The starting design is a 71-residue helical minibinder that lies across ubiquitin from Metallosphaera, touching it mainly through helices 2 and 3. All structures and outcomes here come from computation, not experiment.

Target: MVKVVLRGPLVSIFSGNEFSVKGDNLISILSKIDKRGIIVSDGRIKPGYLILVNGMDFRLLKKEVLEDSDTVDIIPINHGG

Starting design: HRGERELEELGRVLKPYNDDSEEVIDVLRGTSDKENIKAIEDVVLEALDHMGVSERTKRRVRRLFRRIIAA

Modelled complex:
Amino acid sequence: MVKVVLRGPLVSIFSGNEFSVKGDNLISILSKIDKRGIIVSDGRIKPGYLILVNGMDFRLLKKEVLEDSDTVDIIPINHGG
Amino acid sequence: HRGERELEELGRVLKPYNDDSEEVIDVLRGTSDKENIKAIEDVVLEALDHMGVSERTKRRVRRLFRRIIAA
């Protein structure tokens, strides 16, 4: 299970700040939480979100699959509170 | 501490545009990877650009990121 930590207004929107999600693909994992397409659309992260895997921007990942020890942080940047 | 003055100022500059500016600063404080800091800079500047933030403010943000990377 990969841990997904939501920050800021996302906590209210998803009614939770932390989710454990089964899977090893970042977009697939996020899509299981984000059923309304607030964060992910057309297989891509929407603008205005900083997505970190163990503190590193997801675009810098060198591994192809996530592990159970991994933590994903989602930080919204361009919205008003 | 390394780059702390620049991090604090960046937080103040971002505060009007991002309710979670402290979260972004905490992430930057916790990483020394220059590629990671640059990737975060790109996300922040893209967000500010989408909001129509002035070129002056974007230049100030970019300058602060460069100082943080150099620290």
């Amino acid at each position: 299970m990969v841990k997904v930590v939501l920050r800021g207004p996302l906590v209210s929107i998803f009614s939770g700040n932390e989710f454990s999600v089964k899977g090893d693909n970042l977009i697939s994992i996020l899509s299981k939480i984000d059923k309304r397409g607030i964060i992910v659309s057309d297989g891509r992260i929407k603008p205005g979100y900083l997505i970190l895997v163990n503190g590193m921007d997801f675009r810098l990942l060198k591994k192809e699959v996530l592990e159970d020890s991994d933590t994903v942080d989602i930080i919204p940047i361009n919205h008003g509170g | 501490h390394r780059g702390e003055r620049e991090l604090e100022e960046l937080g103040r500059v971002l505060k009007p545009y991002n309710d979670d500016s402290e979260e972004v600063i905490d992430v930057l404080r916790g990483t020394s990877d220059k590629e990671n800091i640059k990737a975060i800079e790109d996300v922040v500047l893209e967000a500010l650009d989408h909001m129509g933030v002035s070129e002056r403010t974007k230049r100030r943000v970019r300058r602060l990121f460069r100082r943080i990377i150099a620290a």

On binder helix 2, E23 forms a salt bridge with target R7 and touches I75, while V27 meets target L52. On helix 3, N36 hydrogen-bonds to the target backbone at G55 and D57, and A39, I40, V43, A47 and M51 line up along target L60, L50, I77 and N78. Two binder loop residues, N18 and D33, rest on target I77 and M56, respectively.

Mutations always name binder residues. Each design is made from, and compared with, the best one so far, called the reference.

## Design 1

What does E23Y+I40F do? It ranks far lower, and no reliable pose emerges. Tyrosine removes the charge that pairs with target R7, while phenylalanine adds bulk where I40 meets target L50. Either could be responsible.

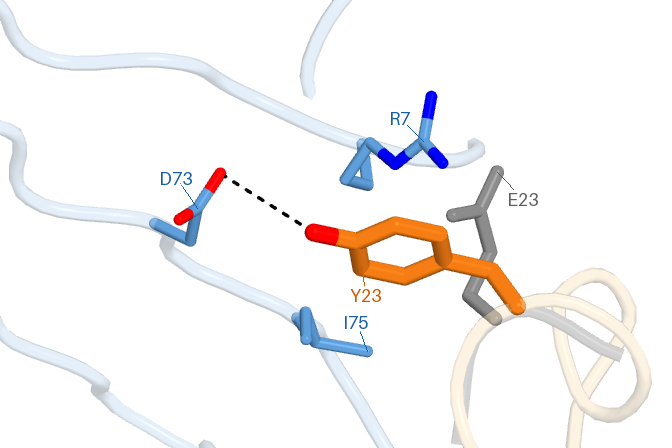
E23Y beside target R7, D73 and I75, with the old side chain gray, the new one orange and target residues blue. In every panel, a dashed line is a polar contact in that particular model; the discussion ignores those that don't recur across predictions.

## Design 2

How does D20H+D33F+A47Q fare? The combination is predicted to be very harmful, leaving the binder's placement uncertain. Originally D20 grazes the target around P9 and P76, D33 rests on M56, and A47 sits against I77. All three side chains grow, so crowding is plausible.

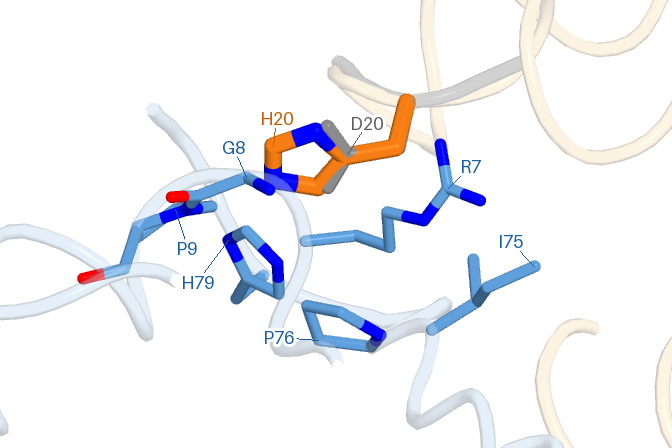
D20H laid onto the reference pose, with target R7, G8, P9, I75, P76 and H79.

## Design 3

Where does E23M+I40V+A47T rank? Far below the reference, without a dependable pose. It gives up the charge facing target R7, shortens the side chain on L50 and puts a branched, polar group against I77. Their separate effects are unknown.

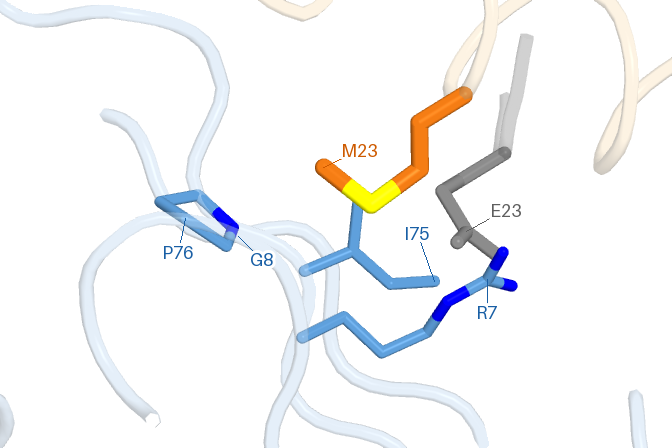
E23M with target R7, G8, I75 and P76.

## Design 4

What follows from Y17D+D19Q+V27M? A much lower ranking. M27 keeps target L52 and also reaches I75, but the pose shifts and binder N18 leaves target I77. D17 retains only a light touch on target H79, and Q19 has no lasting contact. The longer methionine may displace the binder, though the other mutations could too.

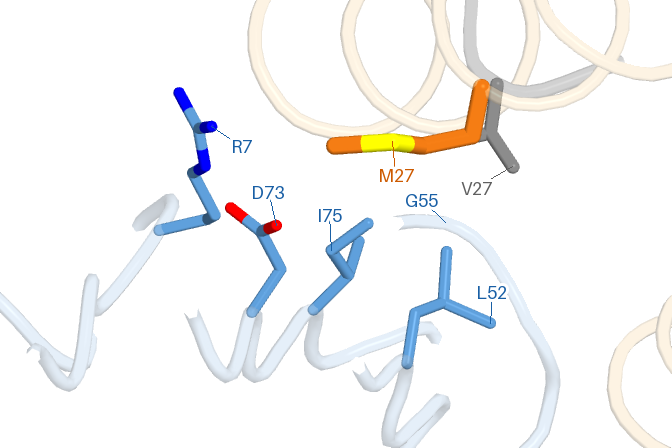
V27M with target R7, L52, G55, D73 and I75.

## Design 5

What about D33S alone? It is predicted to be harmful. Serine still rests on target M56, and binder M51 gains target H79, but the salt bridge from binder E23 to target R7 disappears. That distant loss may matter, although the local contacts do not explain it.

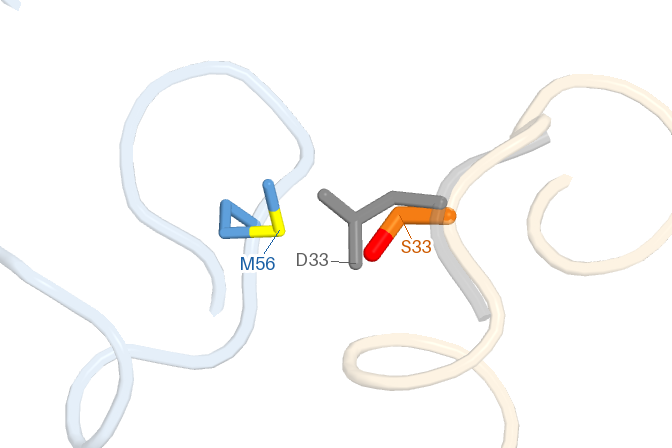
D33S beside target M56.

## Design 6

How does H50F compare? It ranks higher and becomes the reference. Neither histidine nor phenylalanine touches the target consistently, and binder A39 even loses target L60, so the contacts leave the gain unexplained.

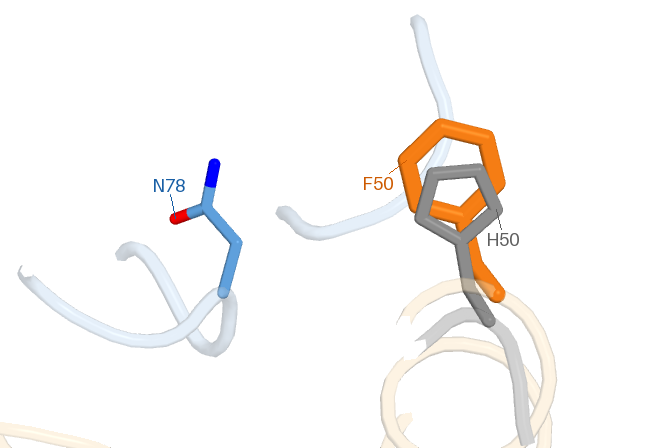
H50F near target N78.

## Design 7

Does Y17F matter? It is predicted to be harmless but no improvement, and is not kept. Tyrosine brushes target I77, N78 and H79, and phenylalanine still brushes I77 and H79. The hydroxyl seems dispensable at this edge.

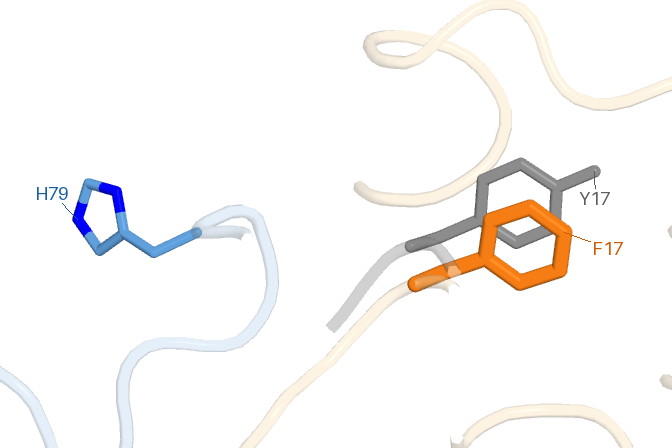
Y17F near target H79.

## Design 8

What happens with N18A+N36F? The design ranks far lower and has no trustworthy pose. Alanine trims the side chain lying on target I77. Phenylalanine cannot reproduce the hydrogen bonds from N36 to the backbone of target G55 and D57, a likely cost, though the pairing prevents firm blame.

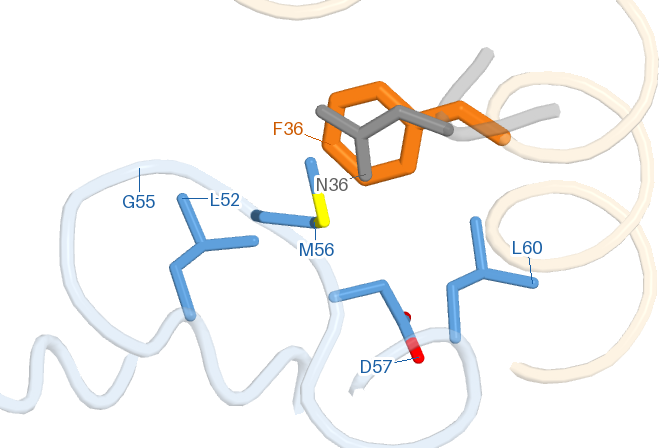
N36F with target L52, G55, M56, D57 and L60.

## Design 9

What is the effect of E6A? The ranking holds level, and the reference stays. This helix 1 position makes no sustained target contact with either side chain, which probably explains the indifference.

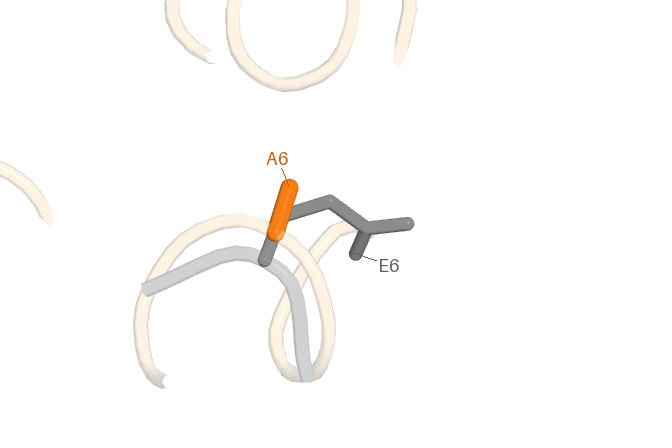
E6A, with no target residue close enough to be drawn.

## Design 10

How does A47V+M51L turn out? It ranks lower. Valine keeps the contact with target I77, position 51 moves from target N78 to H79, and binder A39 regains target L60. Both new side chains are branched and may fit this end of helix 3 less comfortably, even with contacts preserved.

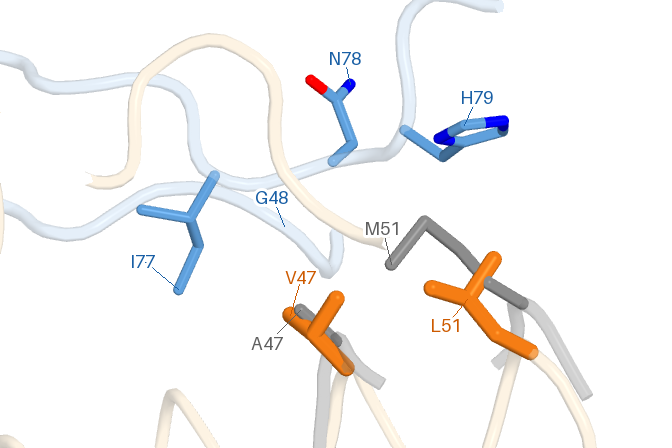
A47V and M51L with target G48, I77, N78 and H79.

## Design 11

Where does E23L+D42V land? About even with the reference, so neither mutation is kept. In this reference E23 touches target I75, whereas leucine lies against R7. Position 42 loses a glancing contact with target R59. A charge at position 23 therefore appears optional here.

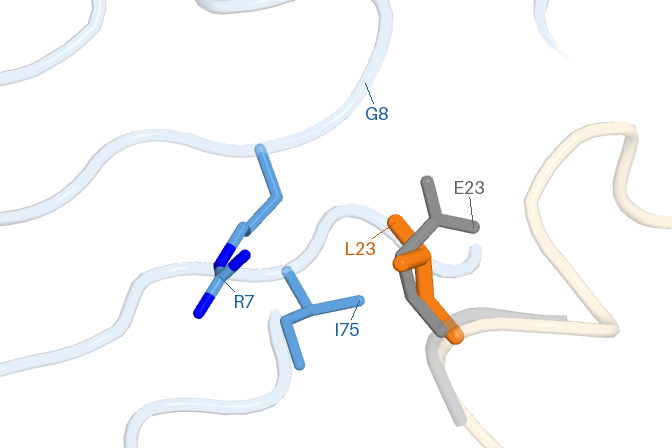
E23L with target R7, G8 and I75.

## Design 12

What comes of D33Y+A47V? The pair is predicted to be severely harmful, and no convincing pose remains. Tyrosine puts a large ring by target M56, and valine adds bulk at I77. A47V retains a pose in design 10, which casts suspicion on the ring or the combination.

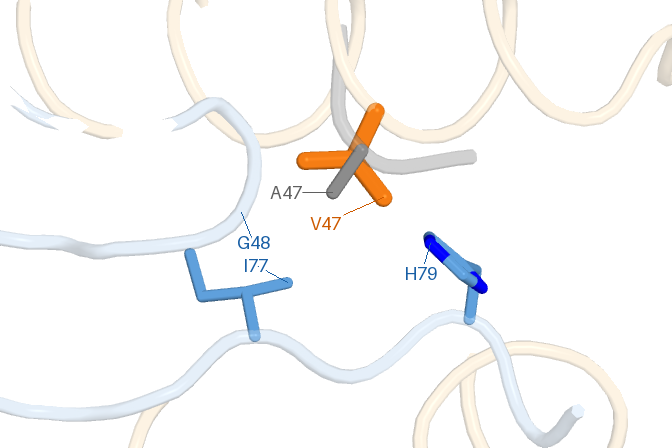
A47V with target G48, I77 and H79.

## Design 13

How does V43A perform? It ranks about the same and is set aside. Valine sits on target L50 and I77, while alanine only skims them and nearby Y49, D57 and R59. Binder A39 gains target L60, and binder E46 and F50 reach target P47, perhaps compensating for the smaller side chain.

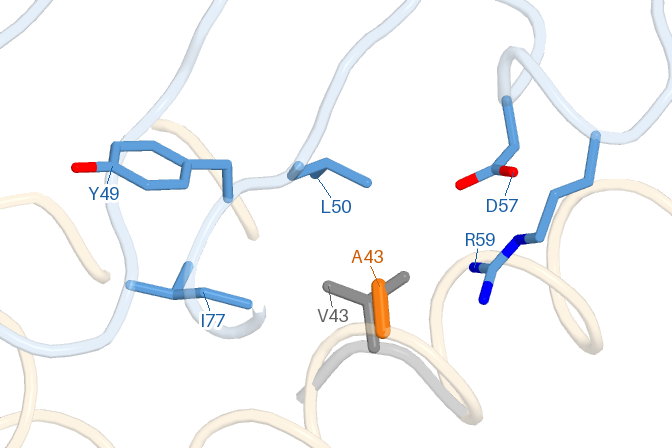
V43A with target Y49, L50, D57, R59 and I77.

## Design 14

What does P16E+N36D+M51Q bring? A far lower ranking, with the pose unresolved. P16 only grazes target H79, and M51 rests on N78. Aspartate at 36 matches asparagine's shape but lacks its hydrogen-bond donor and brings negative charge near target D57. That is a plausible cause, though it is not isolated.

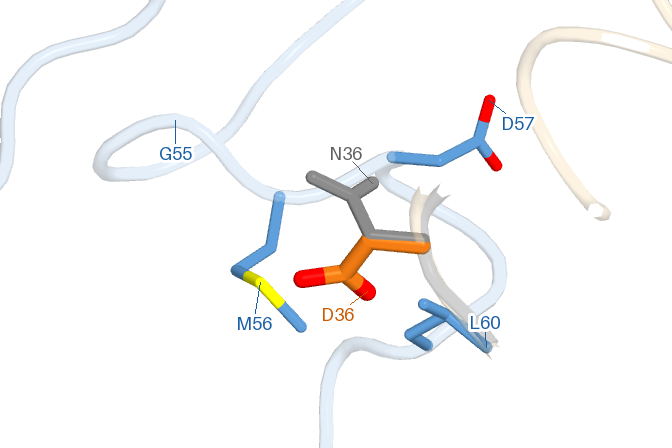
N36D laid onto the reference pose, with target G55, M56, D57 and L60.

## Design 15

Does D19E make a difference? The change is predicted to be neutral and is not carried forward. Aspartate brushes target G80, and the longer glutamate reaches G81. Contact with this probably flexible tail seems to be worth little.

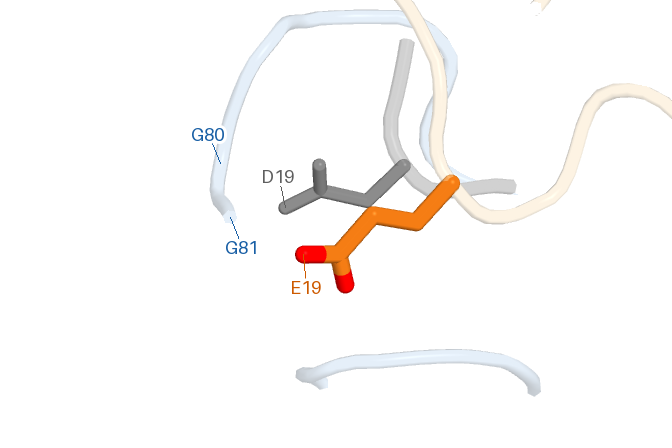
D19E beside target G80 and G81.

## Design 16

How does D20G+A39K+V43D rank? Lower than the reference, despite several new contacts. G20 makes a backbone hydrogen bond with target P76, K39 lies on target D57 and L60, binder D19 reaches target P9 and H79, and binder D43 and E46 both form salt bridges with target R59.

However, position 43 loses target I77, and its new carboxylate sits against hydrophobic L50 and near negatively charged D57. Burial and repulsion may outweigh the gains.

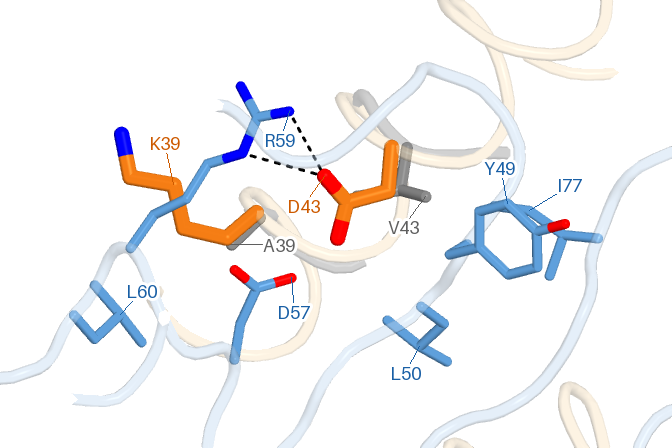
V43D and A39K with target Y49, L50, D57, R59, L60 and I77.

## Design 17

What results from D20Q+D33S+V43T? It ranks higher, and all three mutations enter the reference. Q20 settles onto target G8, I75 and P76, which aspartate only grazes. T43 gives up target I77 but keeps L50 and hydrogen-bonds to D57, so a small, uncharged polar group seems to suit this mixed surface. S33 stays on target M56.

Elsewhere, binder A39 gains target L60, E46 pairs with target R59, and F50 touches target P47. Since D33S alone ranks lower, positions 20 and 43 are the likelier sources of the gain.

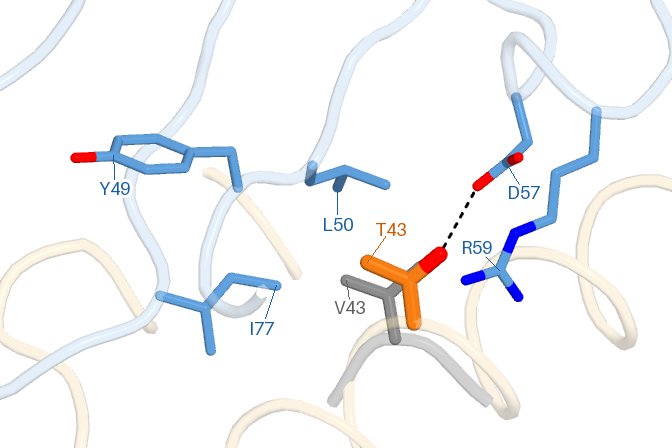
V43T with target Y49, L50, D57, R59 and I77.

## Design 18

What does S21F+E46D do? The pair is predicted to be helpful and becomes the reference. Serine makes no lasting contact, whereas F21 covers hydrophobic target I77. The shorter D46 loses the salt bridge to target R59 and only brushes it.

Binder N18 gains a hydrogen bond to the backbone of target N78, V24 meets target L50, and Q20 trades target I75 for P9, while E23 loses a packing contact with target R7. The new ring is the more likely benefit, but neither mutation is tested alone.

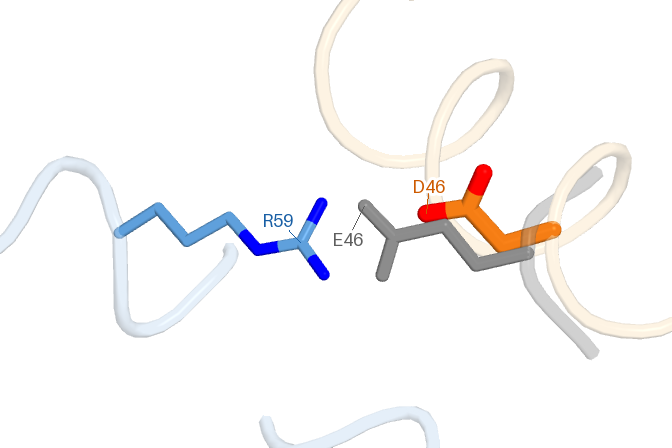
E46D beside target R59.

## What this target wants

Design 18 is the best overall. It carries D20Q+S21F+D33S+V43T+E46D+H50F and ranks far higher than the start, with a confidently predicted interface.

Final design: HRGERELEELGRVLKPYNDQFEEVIDVLRGTSSKENIKAIEDTVLDALDFMGVSERTKRRVRRLFRRIIAA

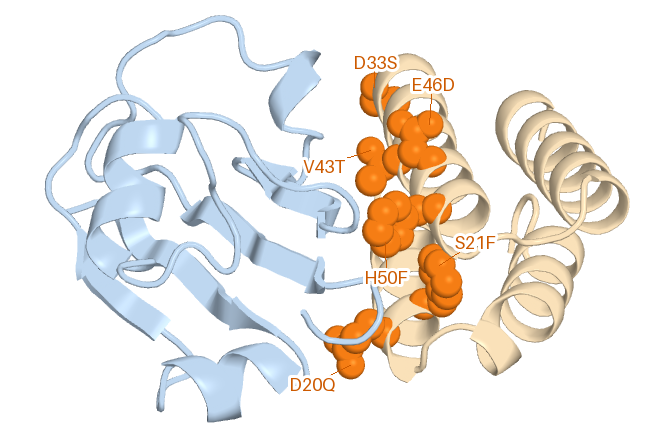
The final complex, with the target pale blue, the binder pale orange and side chains that differ from the start as orange spheres.

The predictions favor nonpolar cover for target L50, L52 and I77, supplied by binder F21, V24, V27, I40 and A47. Around it they favor neutral polar side chains: N36 bonding to the target backbone at G55 and D57, T43 bonding to D57, N18 to the backbone of N78, and Q20 lying on G8, P9 and P76. Binder A39 and M51 extend the interface to target L60 and to N78 and H79, respectively. Phenylalanine is preferred to histidine at binder position 50, for unclear reasons.

Salt bridges look less decisive. Binder E23 pairs with target R7 in the final design, yet leucine is tolerated there, and a bridge to target R59 can be given up.

The predictions argue against replacing binder N36 or I40, enlarging A47, placing an aromatic ring at 33, or putting negative charge at 43 beside target D57. Each of these warnings comes from combined mutations, so none pins the harm on a single residue.